Student: What are we starting from, and how does it sit?

The target is the damage-inducible protein DinB from Bacilli: MEFDWKSWFLDVWEENRRLTNFVARDLDAAEAMDKQPVNGMRPFREMLFEIWGIENAYLRGLALDQWKWEGIPDELRTAPIQEALAYGQHVREQTRKLWPSISMESLTIMRSEPFWGGPDGTAMSWLTYALENEIHHRGQGYVYLRLLGKEPPAFFVRTDVAE

The starting design is a 69-residue minibinder: SSEPLLELLKKIAPIVDLEEMKEAVEEALEKAPEDSEETKEEIREALEEGMKEENIDKAYVGIYRIVER

Predicted structure:
Amino acid sequence: MEFDWKSWFLDVWEENRRLTNFVARDLDAAEAMDKQPVNGMRPFREMLFEIWGIENAYLRGLALDQWKWEGIPDELRTAPIQEALAYGQHVREQTRKLWPSISMESLTIMRSEPFWGGPDGTAMSWLTYALENEIHHRGQGYVYLRLLGKEPPAFFVRTDVAE
Amino acid sequence: SSEPLLELLKKIAPIVDLEEMKEAVEEALEKAPEDSEETKEEIREALEEGMKEENIDKAYVGIYRIVER
């Protein structure tokens, strides 16, 4: 039986995205998506934009051969948060649709880093970075919730949580 | 917004091809008799702006903004 890294990674990424979305839900309920509870740190909205932008850029590069960093649509920076969250869901819906077309060969060849002038690497390593970046910023969202006097969601919470 | 336009948002969210998105939008607008012609034209304009820029994310966000206002 061969290990299926693609299925395993997407499952991990989906689990982590659900946890990220719980933090976003709780910050939204606190009307805090645009607050800066820590001096010198970005609002959580902008951390979400980074998380989604990295995902979008690598998936389009890998699946569509579109290696351009365009970032998020400019109108989202000041949009109501529900529009921003809909964009994040749209990015994930595209990832789910594109994922089957990405080969293990394409994930494992060495490439020049396409966006930031970083070292050569594999797309597998850059997708792993996308996950690490998301976990990092979700942790910052947990700190934001506590600084605002809120109890953060448990980071092992299941989707079948009772009241 | 009407049920056909809310269902449009769900249908177009995963679409990665602008021509496919255009077809989905045109079909939904034909099935949305309760929505004004002004609203339908705004949706068409949002789609066209994304198509001119070859930017499906811009198209999606523009349509979302009109449908969910």

Tutor: Every structure and effect here comes from a prediction model, with no binding measured. The binder's Ala13, in helix 1, and the following loop, Pro14 to Val16, lie along the target helix running through His90 to Leu98. Binder Glu20 pairs with target Lys97. From the binder's helix 4, Asp57 pairs with target Arg60, while Tyr60, Val61, Tyr64 and Arg65 cover a patch including target Leu76, Glu83, Ala86 and Tyr87.

Student: Is Ala13Thr likely to make the binder stickier?

Tutor: Yes, it is predicted to be much stickier. Alanine makes a backbone hydrogen bond to target His90 and rests against Glu93. Threonine keeps both and also packs against Gln89 and His90, so its small branched side chain probably fills spare room. This design becomes the current lead.

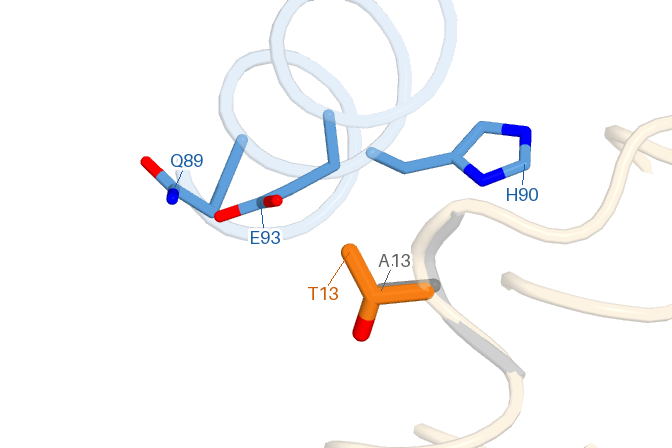
Ala13Thr beside target Gln89, His90 and Glu93, with the old side chain gray, the new one orange and target residues blue. Each close-up shows one of several predicted models, with close polar atoms joined by dashes; the text counts only contacts that most of the models share.

Student: How does Met51Glu stack up against the current lead?

Tutor: Roughly level in predicted binding. Neither residue at this helix 3 position holds a lasting contact with the target, which may be why the added charge matters little. Met51 stays.

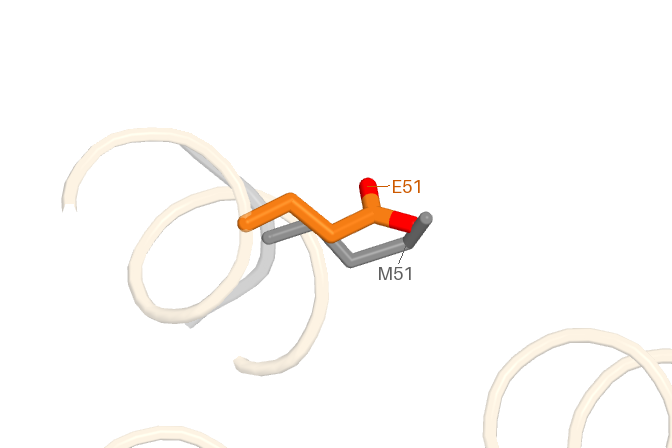
Met51Glu, with no target residue near enough to draw.

Student: Should I expect Pro14Gln to boost binding?

Tutor: No, expect a large decline. Proline lies against target Glu93 and Lys97, whereas glutamine just hydrogen-bonds to Glu93. Binder Thr13 gains other hydrogen bonds but loses its packing on target Gln89 and His90 and its backbone bond to His90. Proline's rigid ring may hold the loop in a shape that seats its neighbor.

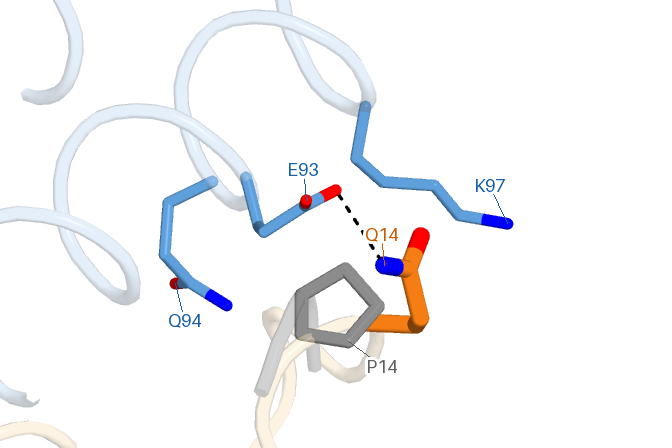
Pro14Gln near target Glu93, Gln94 and Lys97.

Student: Does Thr13Phe with Pro14Glu leave binding unchanged?

Tutor: No, predicted binding falls sharply. The original pair fits against the target from Gln89 to Lys97, but this design has no reliable placement, so its contacts are unknown. Phenylalanine could be too bulky, and glutamate could be repelled by target Glu93. This design alone cannot separate the two.

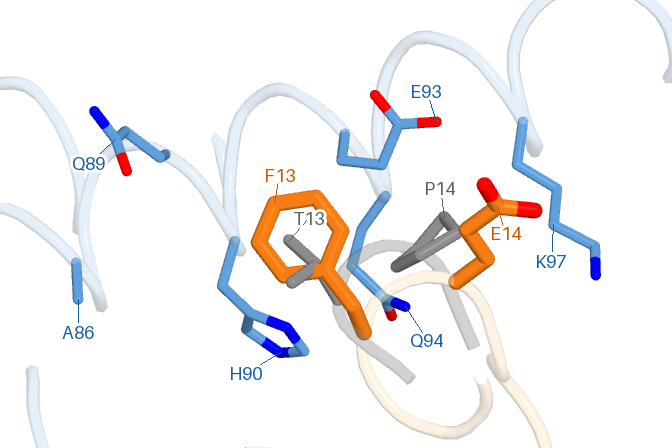
Thr13Phe and Pro14Glu near target Gln89, His90, Glu93 and Lys97.

Student: True or false: Val16Tyr with Lys58Leu makes a weaker binder.

Tutor: True, far weaker in the model. Tyrosine retains valine's contacts with target Gln94 and Leu98 and reaches Leu64 and Lys97 too. In helix 4, however, Lys58 has a salt bridge to target Glu75, while leucine only grazes Pro73 and Glu75. Binder Arg65 also loses touch with Glu75. The missing charge pair may outweigh the extra packing, though tyrosine could itself be a poor fit.

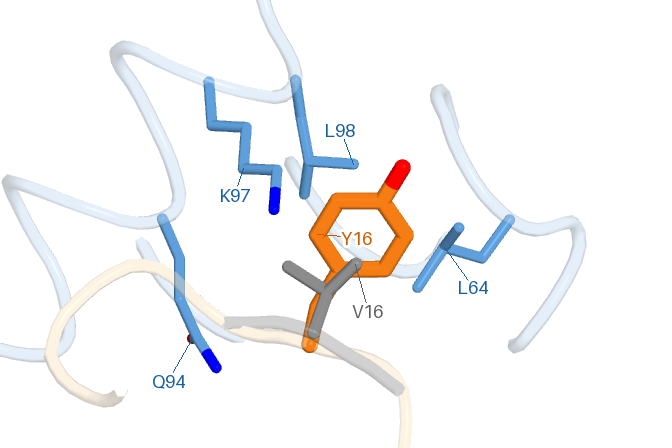
Val16Tyr among target Leu64, Gln94, Lys97 and Leu98.

Student: Does Val16Glu with Lys58Leu bind more tightly than the current lead?

Tutor: No, it is predicted to bind much less tightly, and where it sits is uncertain. Leucine again cannot pair with target Glu75, and a charge replaces the valine beside greasy target Leu98. Either could hurt.

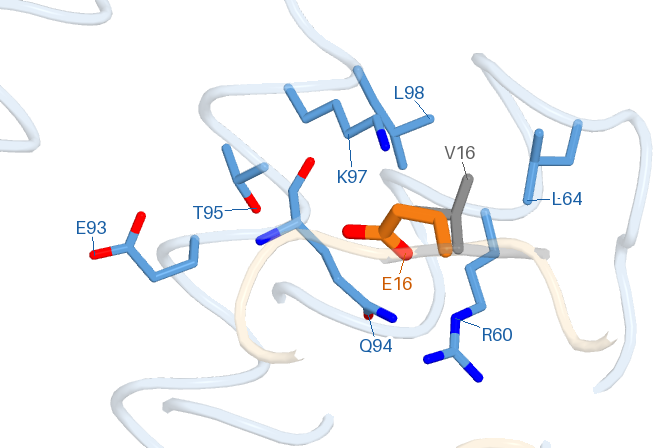
Val16Glu laid onto the earlier design's pose, near target Leu64, Gln94, Lys97 and Leu98.

Student: Is Val61Arg with Tyr64Val likely to make the binder stickier?

Tutor: No, likely far less sticky, with no dependable docking position. In the current lead, Val61 nestles against target Leu76 and Tyr87, and Tyr64 covers Glu83 and Ala86. Putting a long charged side chain in the first spot and shrinking the second plausibly spoils helix 4's packing.

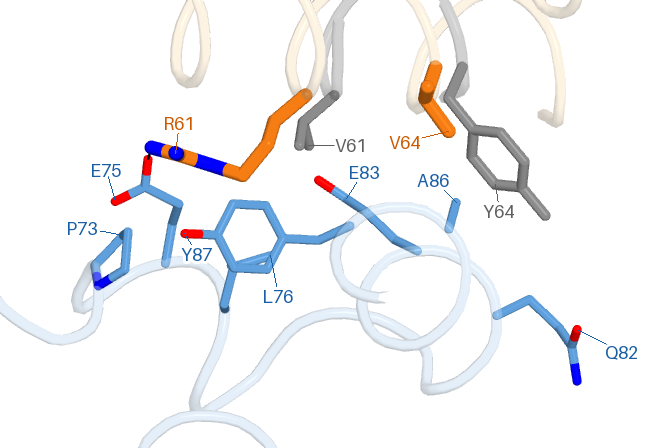
Val61Arg and Tyr64Val facing target Leu76, Glu83, Ala86 and Tyr87.

Student: Where does Pro14Ala with Arg65Lys stand against the current lead?

Tutor: Well behind in predicted binding. Alanine touches target Glu93 but loses proline's contact with Lys97. Arginine lies against target Glu75 and forms a salt bridge with Glu83, whereas lysine simply rests on Glu83. The earlier glutamine result makes the missing proline a suspect, but both positions give something up.

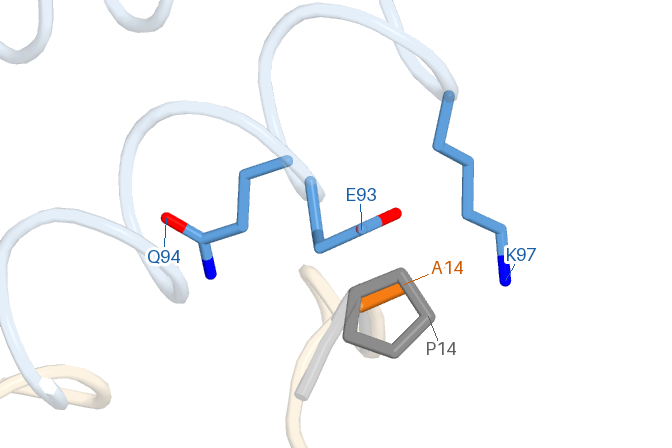
Pro14Ala near target Glu93, Gln94 and Lys97.

Student: Should I expect a boost from Ile15Tyr with Lys58Gln?

Tutor: No, expect a steep decline. The model cannot place this design with confidence. Ile15 bonds to target Gln94 through its backbone, and a large ring might disturb that loop. Neutral glutamine also cannot reproduce Lys58's salt bridge to target Glu75.

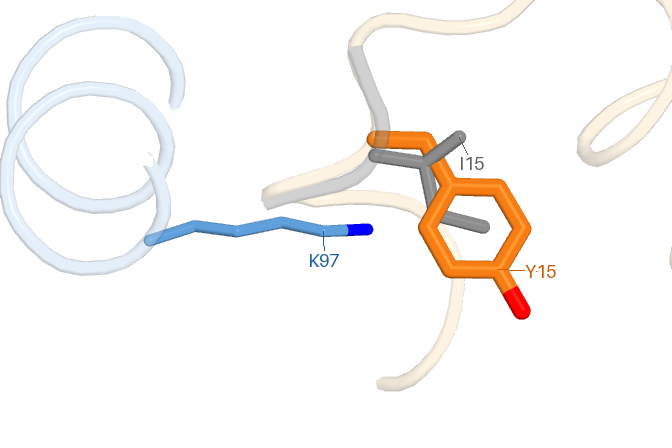
Ile15Tyr with target Lys97.

Student: Does Pro14Glu on its own leave binding unchanged?

Tutor: No, computed binding drops a long way. Glutamate loses proline's contact with target Lys97 and brings a negative charge close to Glu93. Despite some new packing elsewhere, the bridge from binder Glu20 to Lys97 goes, as do Thr13's contact with target Gln89 and Tyr60's with Ala86. Repulsion may contribute, but neutral glutamine also fares badly, so losing proline looks like the shared problem.

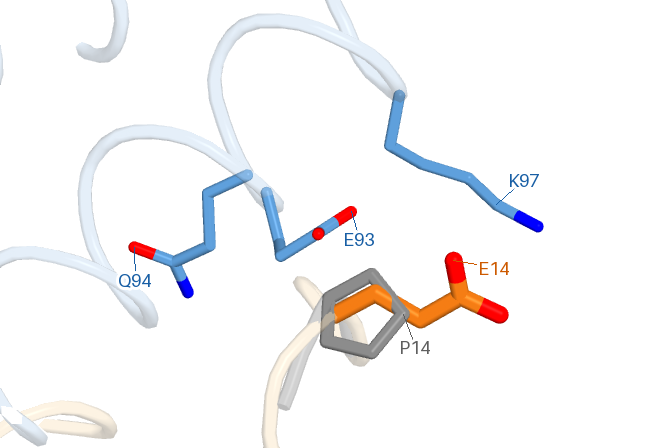
Pro14Glu near target Glu93, Gln94 and Lys97.

Student: True or false: Ile56Tyr with Arg65Lys weakens binding.

Tutor: True, the prediction is much weaker, without a trustworthy pose. Ile56, in helix 4, only brushes target Arg60, His90 and Gln94, and a tyrosine might crowd that edge. Arg65's hold on target Glu83 is altered too, so the cause stays open.

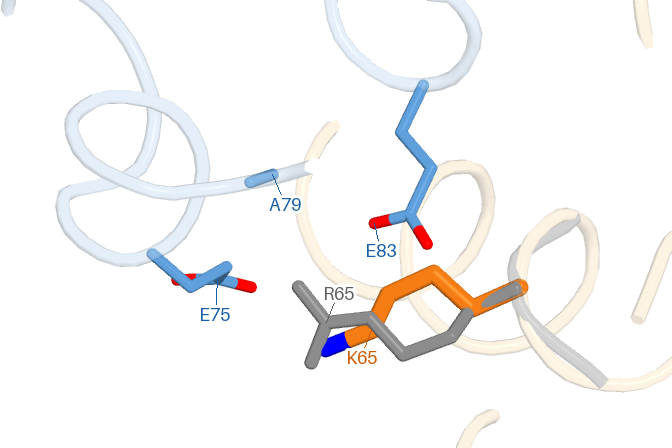
Arg65Lys near target Glu75, Ala79 and Glu83.

Student: Does Thr13Tyr with Arg65Lys bind more tightly than the current lead?

Tutor: No, far less tightly by prediction, and no clear binding position emerges. As with phenylalanine, a ring may not fit where threonine meets target Gln89, His90 and Glu93. Both aromatics come with a second substitution, though, so that remains an inference.

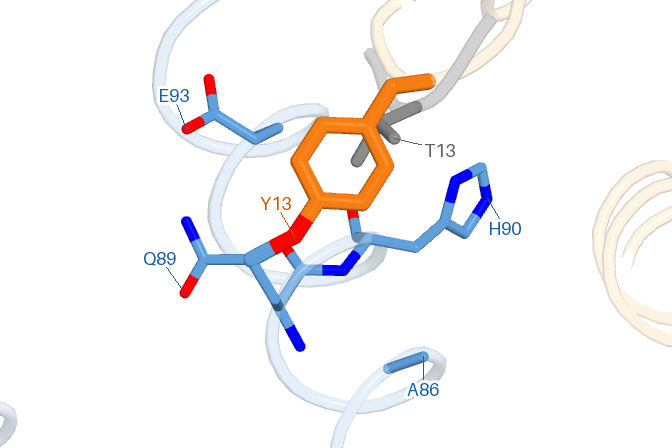
Thr13Tyr near target Ala86, Gln89, His90 and Glu93.

Student: Is Tyr64Glu with Arg65Ile likely to make it stickier?

Tutor: No, likely much less sticky, and its placement is unresolved. Both original residues touch target Glu83. This design trades the aromatic ring for a negative charge and removes the positive one next door, which probably suits an acidic patch poorly.

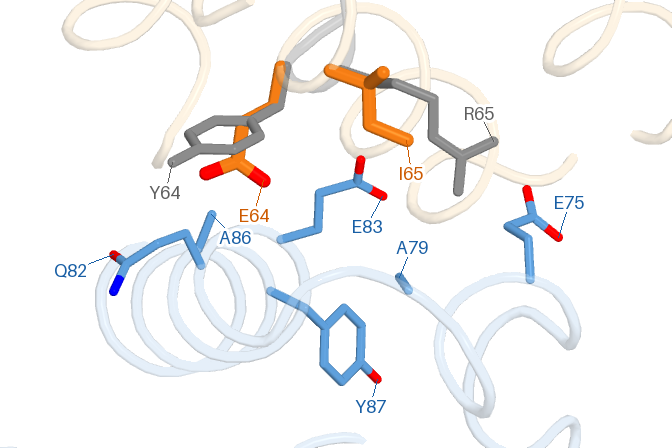
Tyr64Glu and Arg65Ile laid onto the earlier design's pose, near target Glu75, Glu83 and Ala86.

Student: How does Ile15Met with Arg65Lys compare with the current lead?

Tutor: It comes out ahead in predicted binding. Methionine keeps the backbone hydrogen bond to target Gln94. Lysine touches target Glu83 without arginine's salt bridge or its Glu75 contact, and binder Asp57 loses its hydrogen bond to target Asn56. These contacts don't explain the gain, and neither substitution can claim it alone. Lys65 is evidently tolerable here, which shifts suspicion toward its earlier partners. This design becomes the current lead, carrying Thr13, Met15 and Lys65.

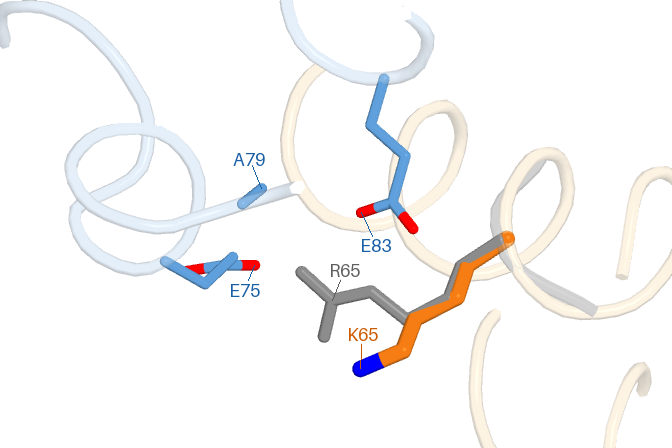
Arg65Lys beside target Glu75, Ala79 and Glu83.

Student: Should I expect Met15Gln to improve binding further?

Tutor: No, expect a large drop. The backbone bond to target Gln94 survives and binder Asp57 regains target Asn56, while binder Tyr60 loses target Ala86. That hardly accounts for the size of the drop. Perhaps a nonpolar, nonaromatic side chain such as isoleucine or methionine supports the loop better.

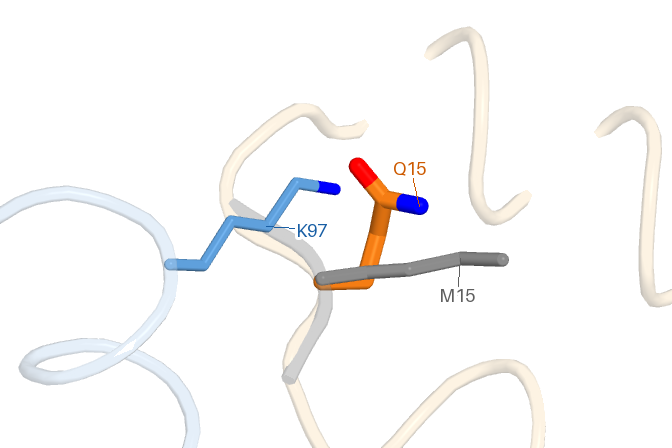
Met15Gln with target Lys97.

Student: Does Glu20Lys with Asn55His leave binding unchanged?

Tutor: No, predicted binding goes down greatly, and the pose becomes unreliable. Glu20, in helix 2, forms a salt bridge with target Lys97, so lysine would set like charges together. Asn55, in a loop, only skims target Glu70. The charge reversal seems the likelier cause, although it isn't tested alone.

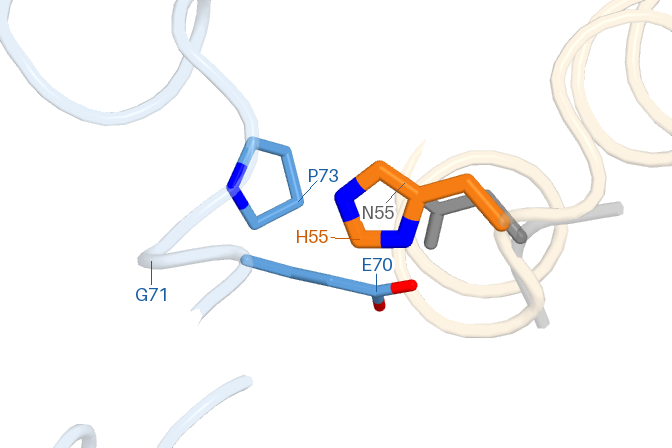
Asn55His near target Glu70, Gly71 and Pro73.

Student: True or false: Pro33Thr makes a weaker binder.

Tutor: False; predicted binding barely shifts. Neither residue in this loop makes a persistent contact with the target, unlike the proline at 14. Pro33 stays.

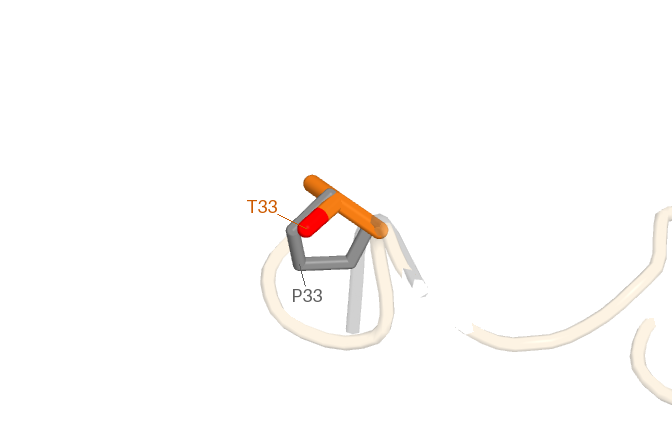
Pro33Thr, with no target residue within drawing range.

Student: Which design is best overall?

Tutor: The one with Ala13Thr, Ile15Met and Arg65Lys, which has a confidently modelled interface and is predicted to bind far better than the start: SSEPLLELLKKITPMVDLEEMKEAVEEALEKAPEDSEETKEEIREALEEGMKEENIDKAYVGIYKIVER

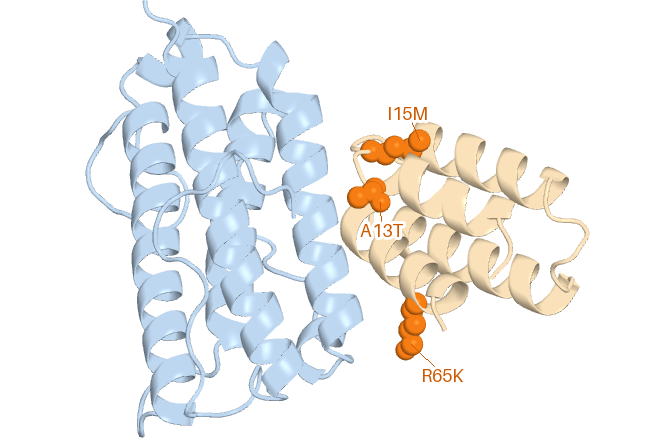
The final complex, with the target pale blue, the binder pale orange and side chains that differ from the start as orange spheres.

Student: So what does this target want from a binder?

Tutor: Along the target's Gln89 to Leu98 stretch, the predictions favor a compact threonine at binder position 13 and proline at 14, the two choices best supported by single substitutions. They favor methionine over glutamine at 15, and the best design keeps valine at 16 against target Leu98 and glutamate at 20 opposite Lys97.

On helix 4, they favor keeping Asp57 by target Arg60 and His90, Lys58 by Glu75, nonpolar Val61 on Leu76 and Tyr87, and the Tyr60 and Tyr64 rings over Ala86. Either lysine or arginine serves at 65, beside target Glu83. That evidence is less direct, since these positions change only in pairs or, for 57 and 60, not at all.

The predictions argue against replacing Pro14 and, more tentatively, against aromatics at 13, 15 or 56, charges on the packing positions 16, 61 and 64, and breaking the charge pairs at 20 and 58. The substitutions at 33 and 51, away from the interface, make little predicted difference.